Substitutions in a nanobody against a bacterial GNAT family acetyltransferase

The target, a bacterial GNAT family acetyltransferase: MNARPLTKDQYDSAVSLWTTTGLTRPWNDPMDELLRAMNGPTSTVLGYSLDGDLIATAMVGHDGHRGWVYYLAVAPDRQESGLGRLMMEACEQWLIERGAVKVQLMIRSDNSPVIGFYDQLGYELSDVQVRAKWLKAGDHAHTGSAAL

The starting nanobody, numbered sequentially rather than by an antibody scheme: DVQLVESGGGLVQAGGSLRLSCAASGFTFSDENMYWGRQAPGKGREWVSGISPDGKYSAYASSVKGRFTISRDNAKNTLYLQMNNLKPEDTALYYCAKLQDDEPDYNNLNLKLYWGQGTQVTVSS

This is the structural model for those sequences.
């Protein structure tokens, strides 16, 4: 069996995997994000299990225009190149079945190994800037958002 | 300055137990994922365990699962690793660690960590 949407008994394991692979930060509530992705009409979190253990995830969704992937994670002691590819292929198939024609993701510009991974999967650089704004004040906000 | 200072290592016979501690300073400990890693002689560093800020979520390398327990005391800014049923293969320099980057690369298959100085654990057969 390949990657499948998480079952509820896997939610804690998925957040544990995101924690151990360094994908969580205090300004994002990972369980809230997981629940929104699983419960939303245009997204899911796919998981891959081996011997009853959840060892890889990918969050995939679309916004009517593009498919997007977040939270690609592979257990640190099982980081073989095959699981990352398996998860991305599952995300692509999930999106294809729902009418998406293009999938996108963001990679930090200094992460050459991950850029190389996606190059091998046929993902091309899109020469654009990503602009962001925090919509909620609080623990994830800094003191100022923009200079006047 | 971020400082991670490990302690509690030593020499122990196979089957024995040790408890490692990591005193943390220079950052808001209660906001951070925390990790243990280790480096055996002649090998690279490997991840051992990780724990979420509130301690609710944790995970272990398959080689230590069921034998090691990660925990934290946010009031004392201290991370712990309880190691039971130690084996000669567990002989290593053990490091406390935290994430290096402020913003995650959500499509990253690498874990970038800031490491402490380490504490030696030697397990005799």
């Amino acid at each position: 069996m390949n990657a499948r949407p998480l079952t509820k008994d896997q939610y804690d394991s998925a957040v544990s995997l995101w924690t151990t692979t360094g994908l969580t930060r205090p300004w994002n509530d990972p369980m809230d994000e997981l629940l929104r992705a699983m419960n939303g009409p245009t997204s899911t979190v796919l998981g891959y299990s081996l011997d009853g253990d959840l060892i890889a995830t990918a969050m995939v969704g679309h916004d009517g225009h593009r498919g997007w992937v977040y939270y690609l994670a592979v257990a640190p002691d099982r980081q073989e190149s095959g699981l990352g590819r398996l998860m991305m292929e599952a995300c692509e198939q999930w999106l294809i079945e729902r009418g998406a024609v293009k999938v996108q993701l963001m990679i930090r510009s200094d992460n050459s190994p991950v850029i190389g991974f996606y190059d091998q999967l046929g993902y091309e650089l899109s020469d654009v800037q990503v602009r962001a704004k925090w919509l909620k004040a609080g623990d994830h906000a800094h003191t100022g958002s923009a200079a006047l | 300055d971020v400082q991670l200072v490990e302690s509690g290592g030593g020499l122990v016979q196979a089957g024995g137990s040790l408890r490692l501690s990591c005193a943390a300073s220079g950052f808001t400990f209660s906001d951070e994922n925390m990790y243990w890693g280790r480096q055996a002689p002649g090998k690279g560093r490997e991840w051992v365990s990780g724990i979420s800020p509130d301690g609710k979520y944790s995970a272990y390398a398959s080689s230590v699962k069921g034998r090691f327990t990660i925990s934290r005391d946010n009031a004392k800014n201290t991370l712990y690793l309880q190691m039971n049923n130690l084996k000669p293969e567990d002989t290593a320099l053990y490091y406390c660690a935290k994430l290096q980057d402020d913003e995650p690369d959500y499509n990253n298959l690498n874990l970038k960590l800031y490491w402490g100085q380490g504490t030696q654990v030697t397990v005799s057969s």

No experiment stands behind the structures or binding outcomes described here; all were predictions.

Round 1. With N110V/L111R, the predicted association with the target seemed to deteriorate. In the binder's CDR3, Val110 leaned on target Pro113, which the asparagine had only grazed. Arg111 kept the leucine's contact with target Thr21, reached Pro76 and hydrogen-bonded to the Thr20 backbone. However, binder Asp101 lost its backbone hydrogen bond to target Arg25. The starting design remained the template, the best design so far.

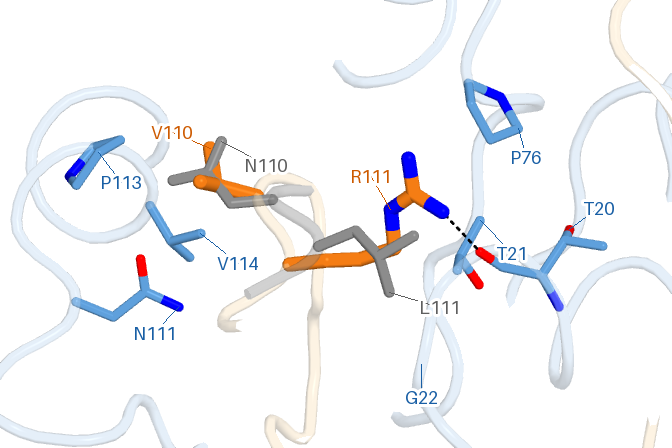
N110V/L111R near target Thr20, Thr21, Pro76 and Pro113, with old side chains gray, new ones orange and target residues blue. Here and below, any dashes link polar atoms that lie close in one sampled model; some don't hold up in repeat predictions, and the text doesn't count them.

Round 2. The computed verdict on D31H/S52Q was greatly reduced binding. His31 in CDR1 rested against target Pro26, as the aspartate had. In CDR2, Gln52 turned a faint contact with target Thr19 into packing and a hydrogen bond, while binder Asn33 lost its packing there. The longer side chain may have crowded its neighbor, although neither substitution was tested alone.

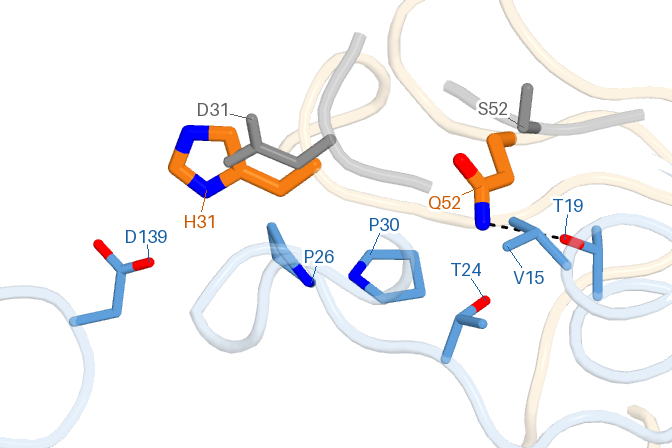
D31H/S52Q with target Val15, Thr19, Thr24 and Pro26.

Round 3. Prediction placed N33Y far below the template. Binder Asn33 had lain against target Thr19 and hydrogen-bonded to both the backbone and side chain of Thr24. With tyrosine, the complex could not be modelled reliably. A bulky ring was probably a poor replacement for a compact amide at this polar site.

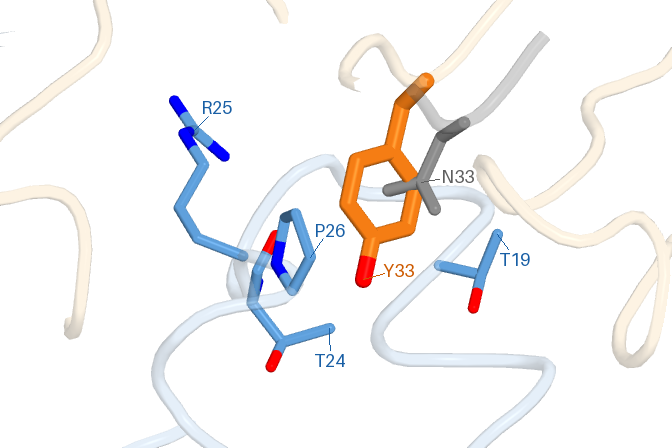
N33Y with target Thr19, Thr24, Arg25 and Pro26.

Round 4. It seemed that D31Y/Y57N, when placed in the template, was strongly unfavorable to predicted binding. Binder Asp31 had touched target Pro26, and Tyr57 in CDR2 had covered Asp12, Val15 and Ser16 on a target helix. No dependable arrangement emerged for the variant. Losing that broad aromatic cover was a plausible cause, but the new ring at position 31 could also have contributed.

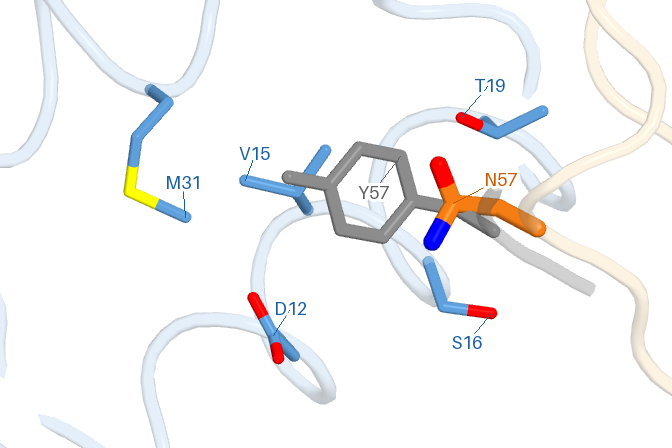
Y57N with target Asp12, Val15 and Ser16.

Round 5. Consider E32Q, which tended to improve predicted binding. Neither glutamate nor glutamine at this CDR1 position held a steady contact with the target, and binder Glu103 lost its backbone hydrogen bond to target Arg108. The contacts therefore did not explain why removing this negative charge helped. E32Q was carried forward into the template.

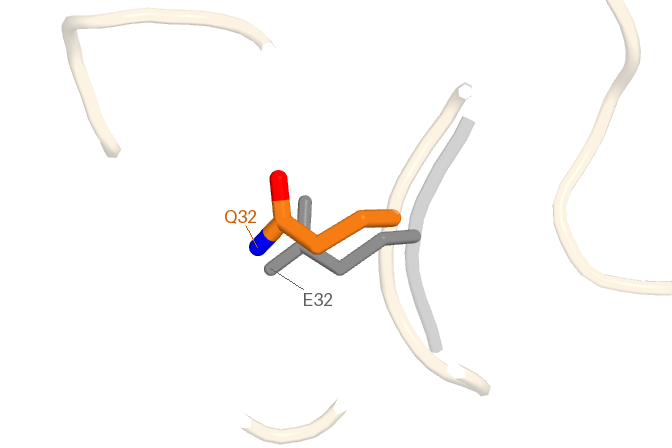
E32Q, with no target residue close enough to be drawn.

Round 6. With Y106H, the modelled association seemed to deteriorate sharply. Tyr106 in CDR3 had nestled against target Leu23, Tyr70 and Tyr71 and hydrogen-bonded to Asn28. Histidine preserved the backbone pairing with target Tyr71 and Leu72, but gave up Leu23 and Asn28 for Leu105, Met106 and Tyr118. Binder Asn33, Tyr35 and Trp47 also lost contacts, suggesting that the smaller ring disturbed the wider fit.

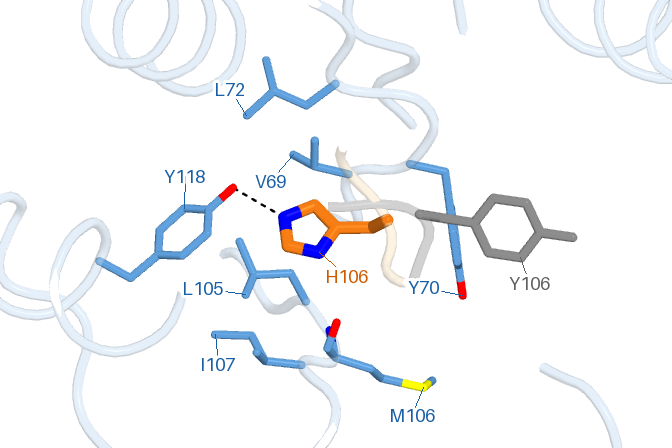
Y106H with target Tyr70, Leu72, Leu105, Met106 and Tyr118.

Round 7. The verdict on N33P was much weaker predicted binding. Proline has no hydrogen-bond donor, and it merely brushed target Thr19, whereas the asparagine had bonded to Thr19 and Thr24. In the binder's framework, Trp47 left target Thr20 and Ser62 lost a hydrogen bond to target Asp77. In this template, the amide apparently helped seat the binder.

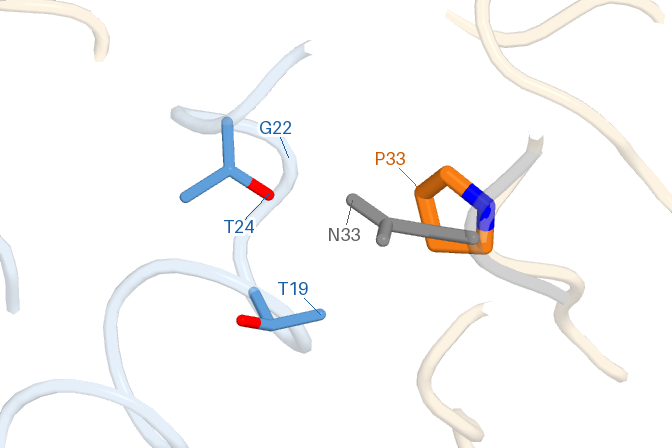
N33P with target Thr19, Gly22 and Thr24.

Round 8. Modelling put Y106R far below the template. Arginine retained the backbone pairing and the packing against target Tyr70 and Tyr71, and added a salt bridge to target Glu33. Like histidine, however, it lacked tyrosine's contacts with target Leu23 and Asn28, which suggested that these mattered more than a new charge pair.

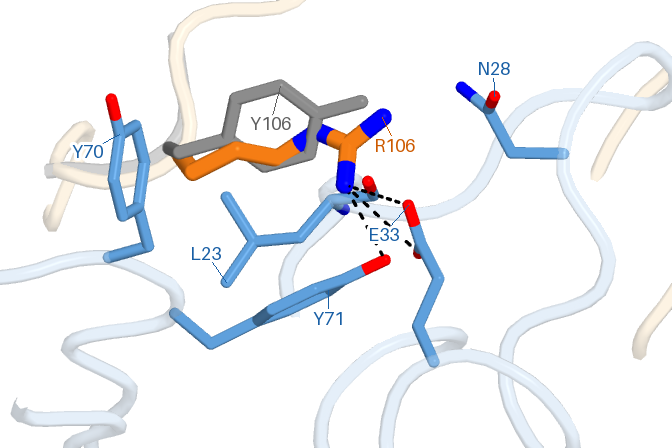
Y106R with target Leu23, Asn28, Glu33, Tyr70 and Tyr71.

Round 9. Placed in the template alone, N110V seemed highly unfavorable to predicted binding. Binder Asn110 had skimmed target Gln79, Asn111, Pro113 and Val114, and valine stayed only loosely near Gln79 and Pro113. Binder Tyr106 lost contact with target Leu23. Branching close to the backbone may have altered the shape of CDR3.

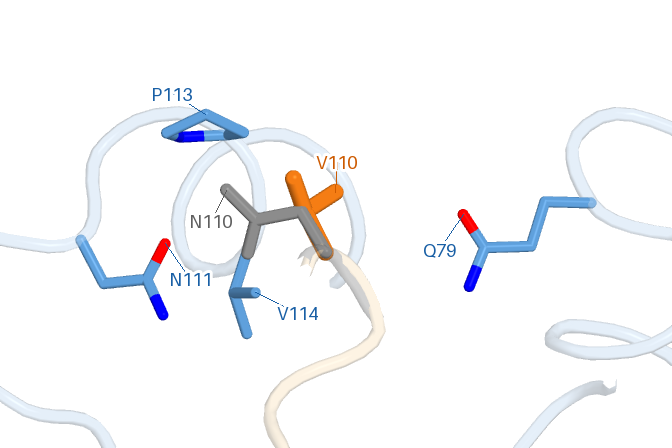
N110V with target Gln79, Asn111, Pro113 and Val114.

Round 10. Next came S52A, which tended to worsen computed binding. Serine and alanine both made only glancing contact with target Thr19, so removing the hydroxyl broke no bond to the target. Binder Tyr106 again slipped off target Leu23, but the local contacts offered no explanation.

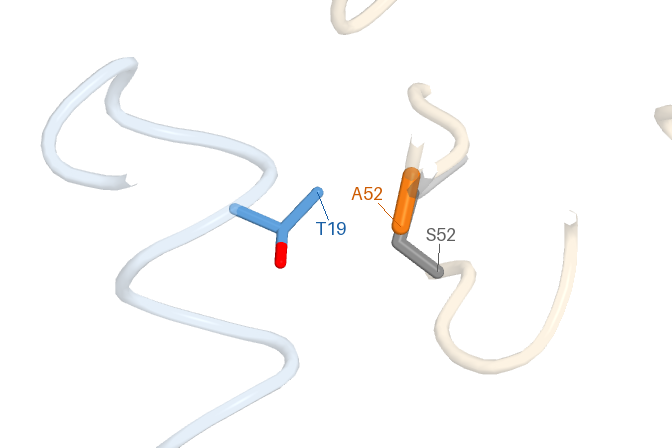
S52A beside target Thr19.

Round 11. With L99Q/N107I, the predicted association seemed to deteriorate greatly. In CDR3, Gln99 loosened the contact that leucine had made with target Gly22. Binder Asn107 had hydrogen-bonded to the backbone of target Val69 and Met106, whereas isoleucine lay against Leu72, Val114 and Tyr118. A hydrocarbon side chain cannot satisfy backbone polar groups, a possible cost that could not be separated from that of L99Q.

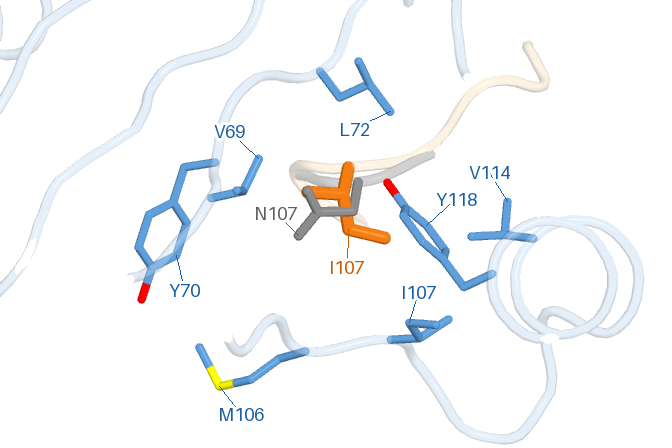
N107I with target Val69, Leu72, Met106, Val114 and Tyr118.

Round 12. The computed verdict on D105G/N110V was severely reduced binding. Binder Asp105 had sat against target Ile107 and Arg108, hydrogen-bonding to the Arg108 backbone and to Asn111. Glycine removed that side chain, and the variant found no trustworthy placement. Since N110V had been very damaging alone, the share due to glycine remained unknown.

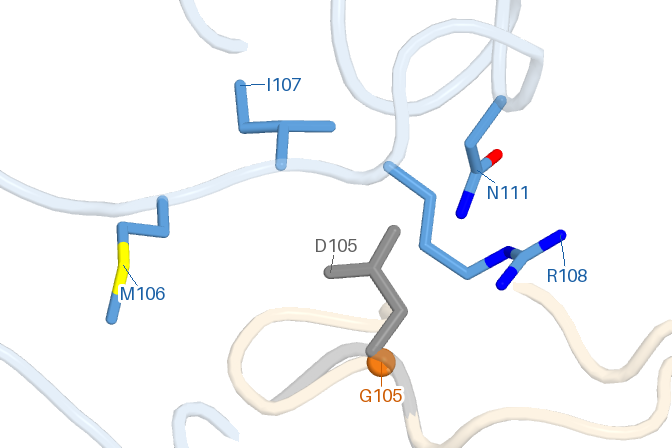
D105G with target Met106, Ile107, Arg108 and Asn111.

Round 13. Prediction ranked D101E/D105Y far below the template. Binder Asp101 had formed a salt bridge with target Arg108 and a backbone hydrogen bond to Arg25, but glutamate, despite its equal charge, held no lasting contact. Binder Tyr105 abandoned the aspartate's bonds and only grazed target Gly22, Leu23 and Arg25. This stretch of CDR3 may have lacked room for one or both larger residues.

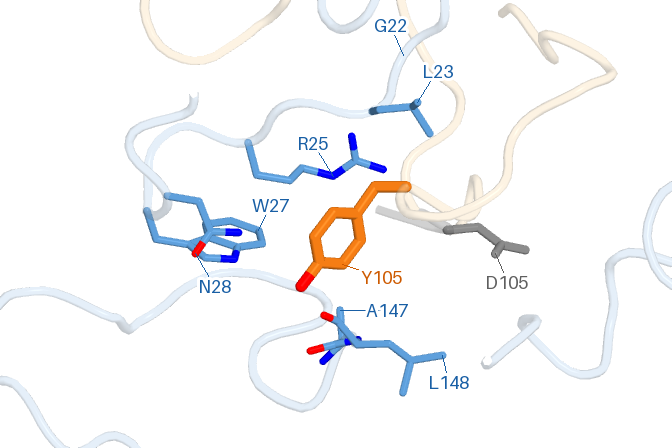
D105Y with target Gly22, Leu23, Arg25 and Trp27.

Round 14. It seemed that I51N was unfavorable to modelled binding. Both residues at this CDR2 position scarcely reached target Thr19, and binder Tyr106 lost its packing against target Leu23. Position 51 usually faces the nanobody core, so a polar residue may have weakened the loop's support.

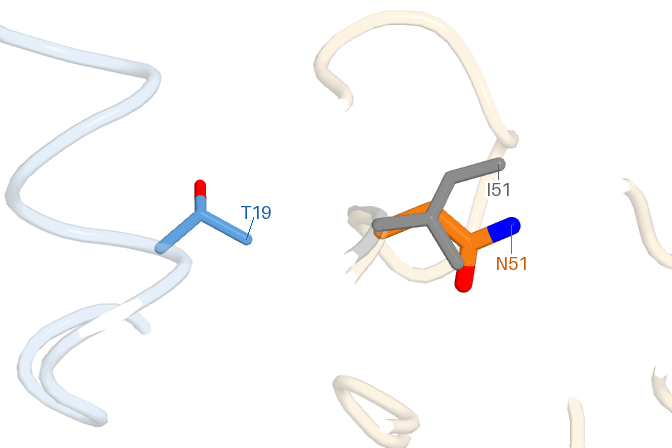
I51N beside target Thr19.

Round 15. Consider P104V/N108Y, which worsened predicted binding by a wide margin. Val104 kept the proline's contact with target Arg25 but traded Leu23 for Trp27. Binder Asn108 had bonded to target Asn111 and rested on Val114, whereas tyrosine made only marginal contacts. Between them, binder Tyr106 lost target Leu23, Asn28 and its backbone bond to Leu72, as though the loop had been pushed out of register.

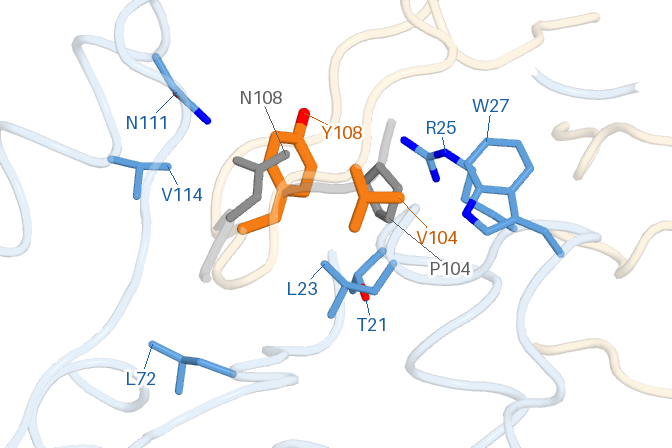
P104V/N108Y with target Leu23, Arg25, Trp27, Leu72 and Asn111.

Round 16. With E103D, the computed association seemed to deteriorate steeply. Both acids lay only loosely near target Arg25 and Arg108. Yet binder Pro104 and Tyr106 came away from target Leu23, and binder Asp105 lost its bond to the target Arg108 backbone. Shortening the side chain probably acted through the loop's conformation.

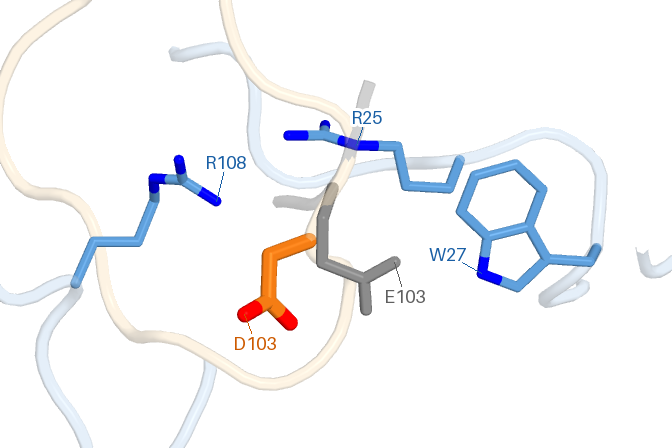
E103D with target Arg25, Trp27 and Arg108.

Round 17. The verdict on N33P/D101S was improved predicted binding. Pro33 gave up the asparagine's bonds to target Thr19 and Thr24 and settled against Thr20, while Ser101 lacked the aspartate's links to target Arg25 and its salt bridge with Arg108. The binder shifted, bringing its Trp47 onto target Asp77 and its Ser52 onto target Thr19. N33P alone had fared very badly in the same template, so D101S made the difference, perhaps by freeing the binder to sit where proline fitted. D101S was never tested alone. Both substitutions entered the template.

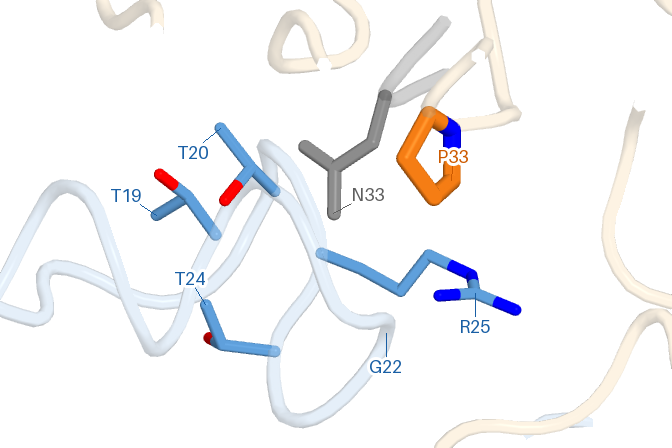
N33P with target Thr19, Thr20, Thr24 and Arg25.

Round 18. Modelling placed Y35L/S52A above the template. Binder Tyr35 had pressed against target Thr20 and bonded to its backbone, while leucine hardly reached it. Ala52 maintained the serine's packing against target Thr19. Binder Leu99 gained contact with target Thr21, and binder Pro53 left target Pro26. Smaller side chains may have suited the shifted position, but neither could be credited separately, and S52A had hurt in the earlier template. Both were kept.

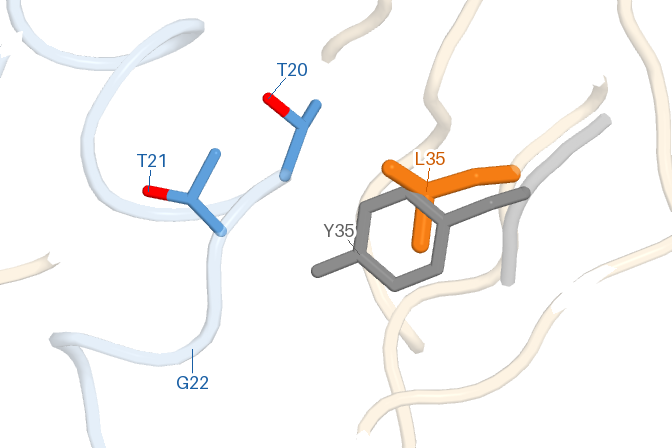
Y35L with target Thr20, Thr21 and Gly22.

The best design overall carried E32Q/N33P/Y35L/S52A/D101S, had a confidently modelled interface and was predicted to bind far better than the start: DVQLVESGGGLVQAGGSLRLSCAASGFTFSDQPMLWGRQAPGKGREWVSGIAPDGKYSAYASSVKGRFTISRDNAKNTLYLQMNNLKPEDTALYYCAKLQSDEPDYNNLNLKLYWGQGTQVTVSS

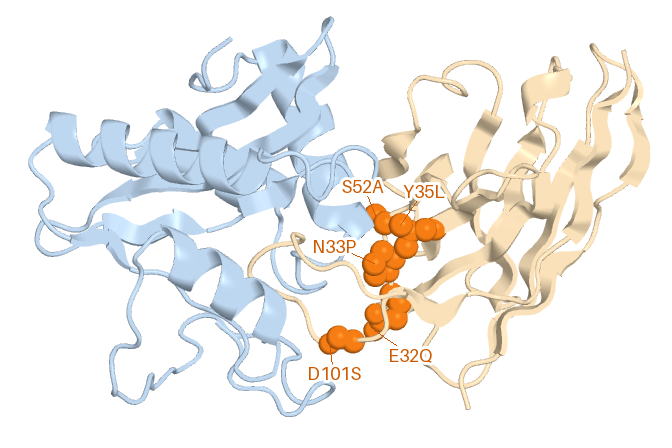
The whole final complex, with the target pale blue, the binder pale orange and side chains that differ from the start as orange spheres.

The predictions favored an interface carried mainly by the binder's CDR3, with residues 103 to 111 left unchanged. In the final model, its short polar residues supplied hydrogen bonds: Asp105 and Asn110 to target Asn111, and Asn108 to target Thr21 and the strand bearing Leu72 and Val74. Its rings and leucines supplied packing: Pro104 against target Thr24 and Arg25, Tyr106 against target Met106 through Arg108, Leu109 against target Leu72, Val74 and Phe117, and Leu111 against target Thr21 and Pro76.

Outside CDR3, the favored design kept aromatic cover, with Tyr57 over target Val15 and Ser16 and Trp47 over target Pro76 and Asp77. The predictions also preferred a neutral Gln32 in the binder, Pro33 together with Ser101, and then Leu35 together with Ala52. Before the binder shifted, they disfavored tyrosine or an unaccompanied proline at 33, a polar asparagine at 51, a shorter acid at 103, histidine or arginine at 106, and valine at 110. An added hydrogen bond or salt bridge was no assurance of better predicted binding when neighboring contacts were lost.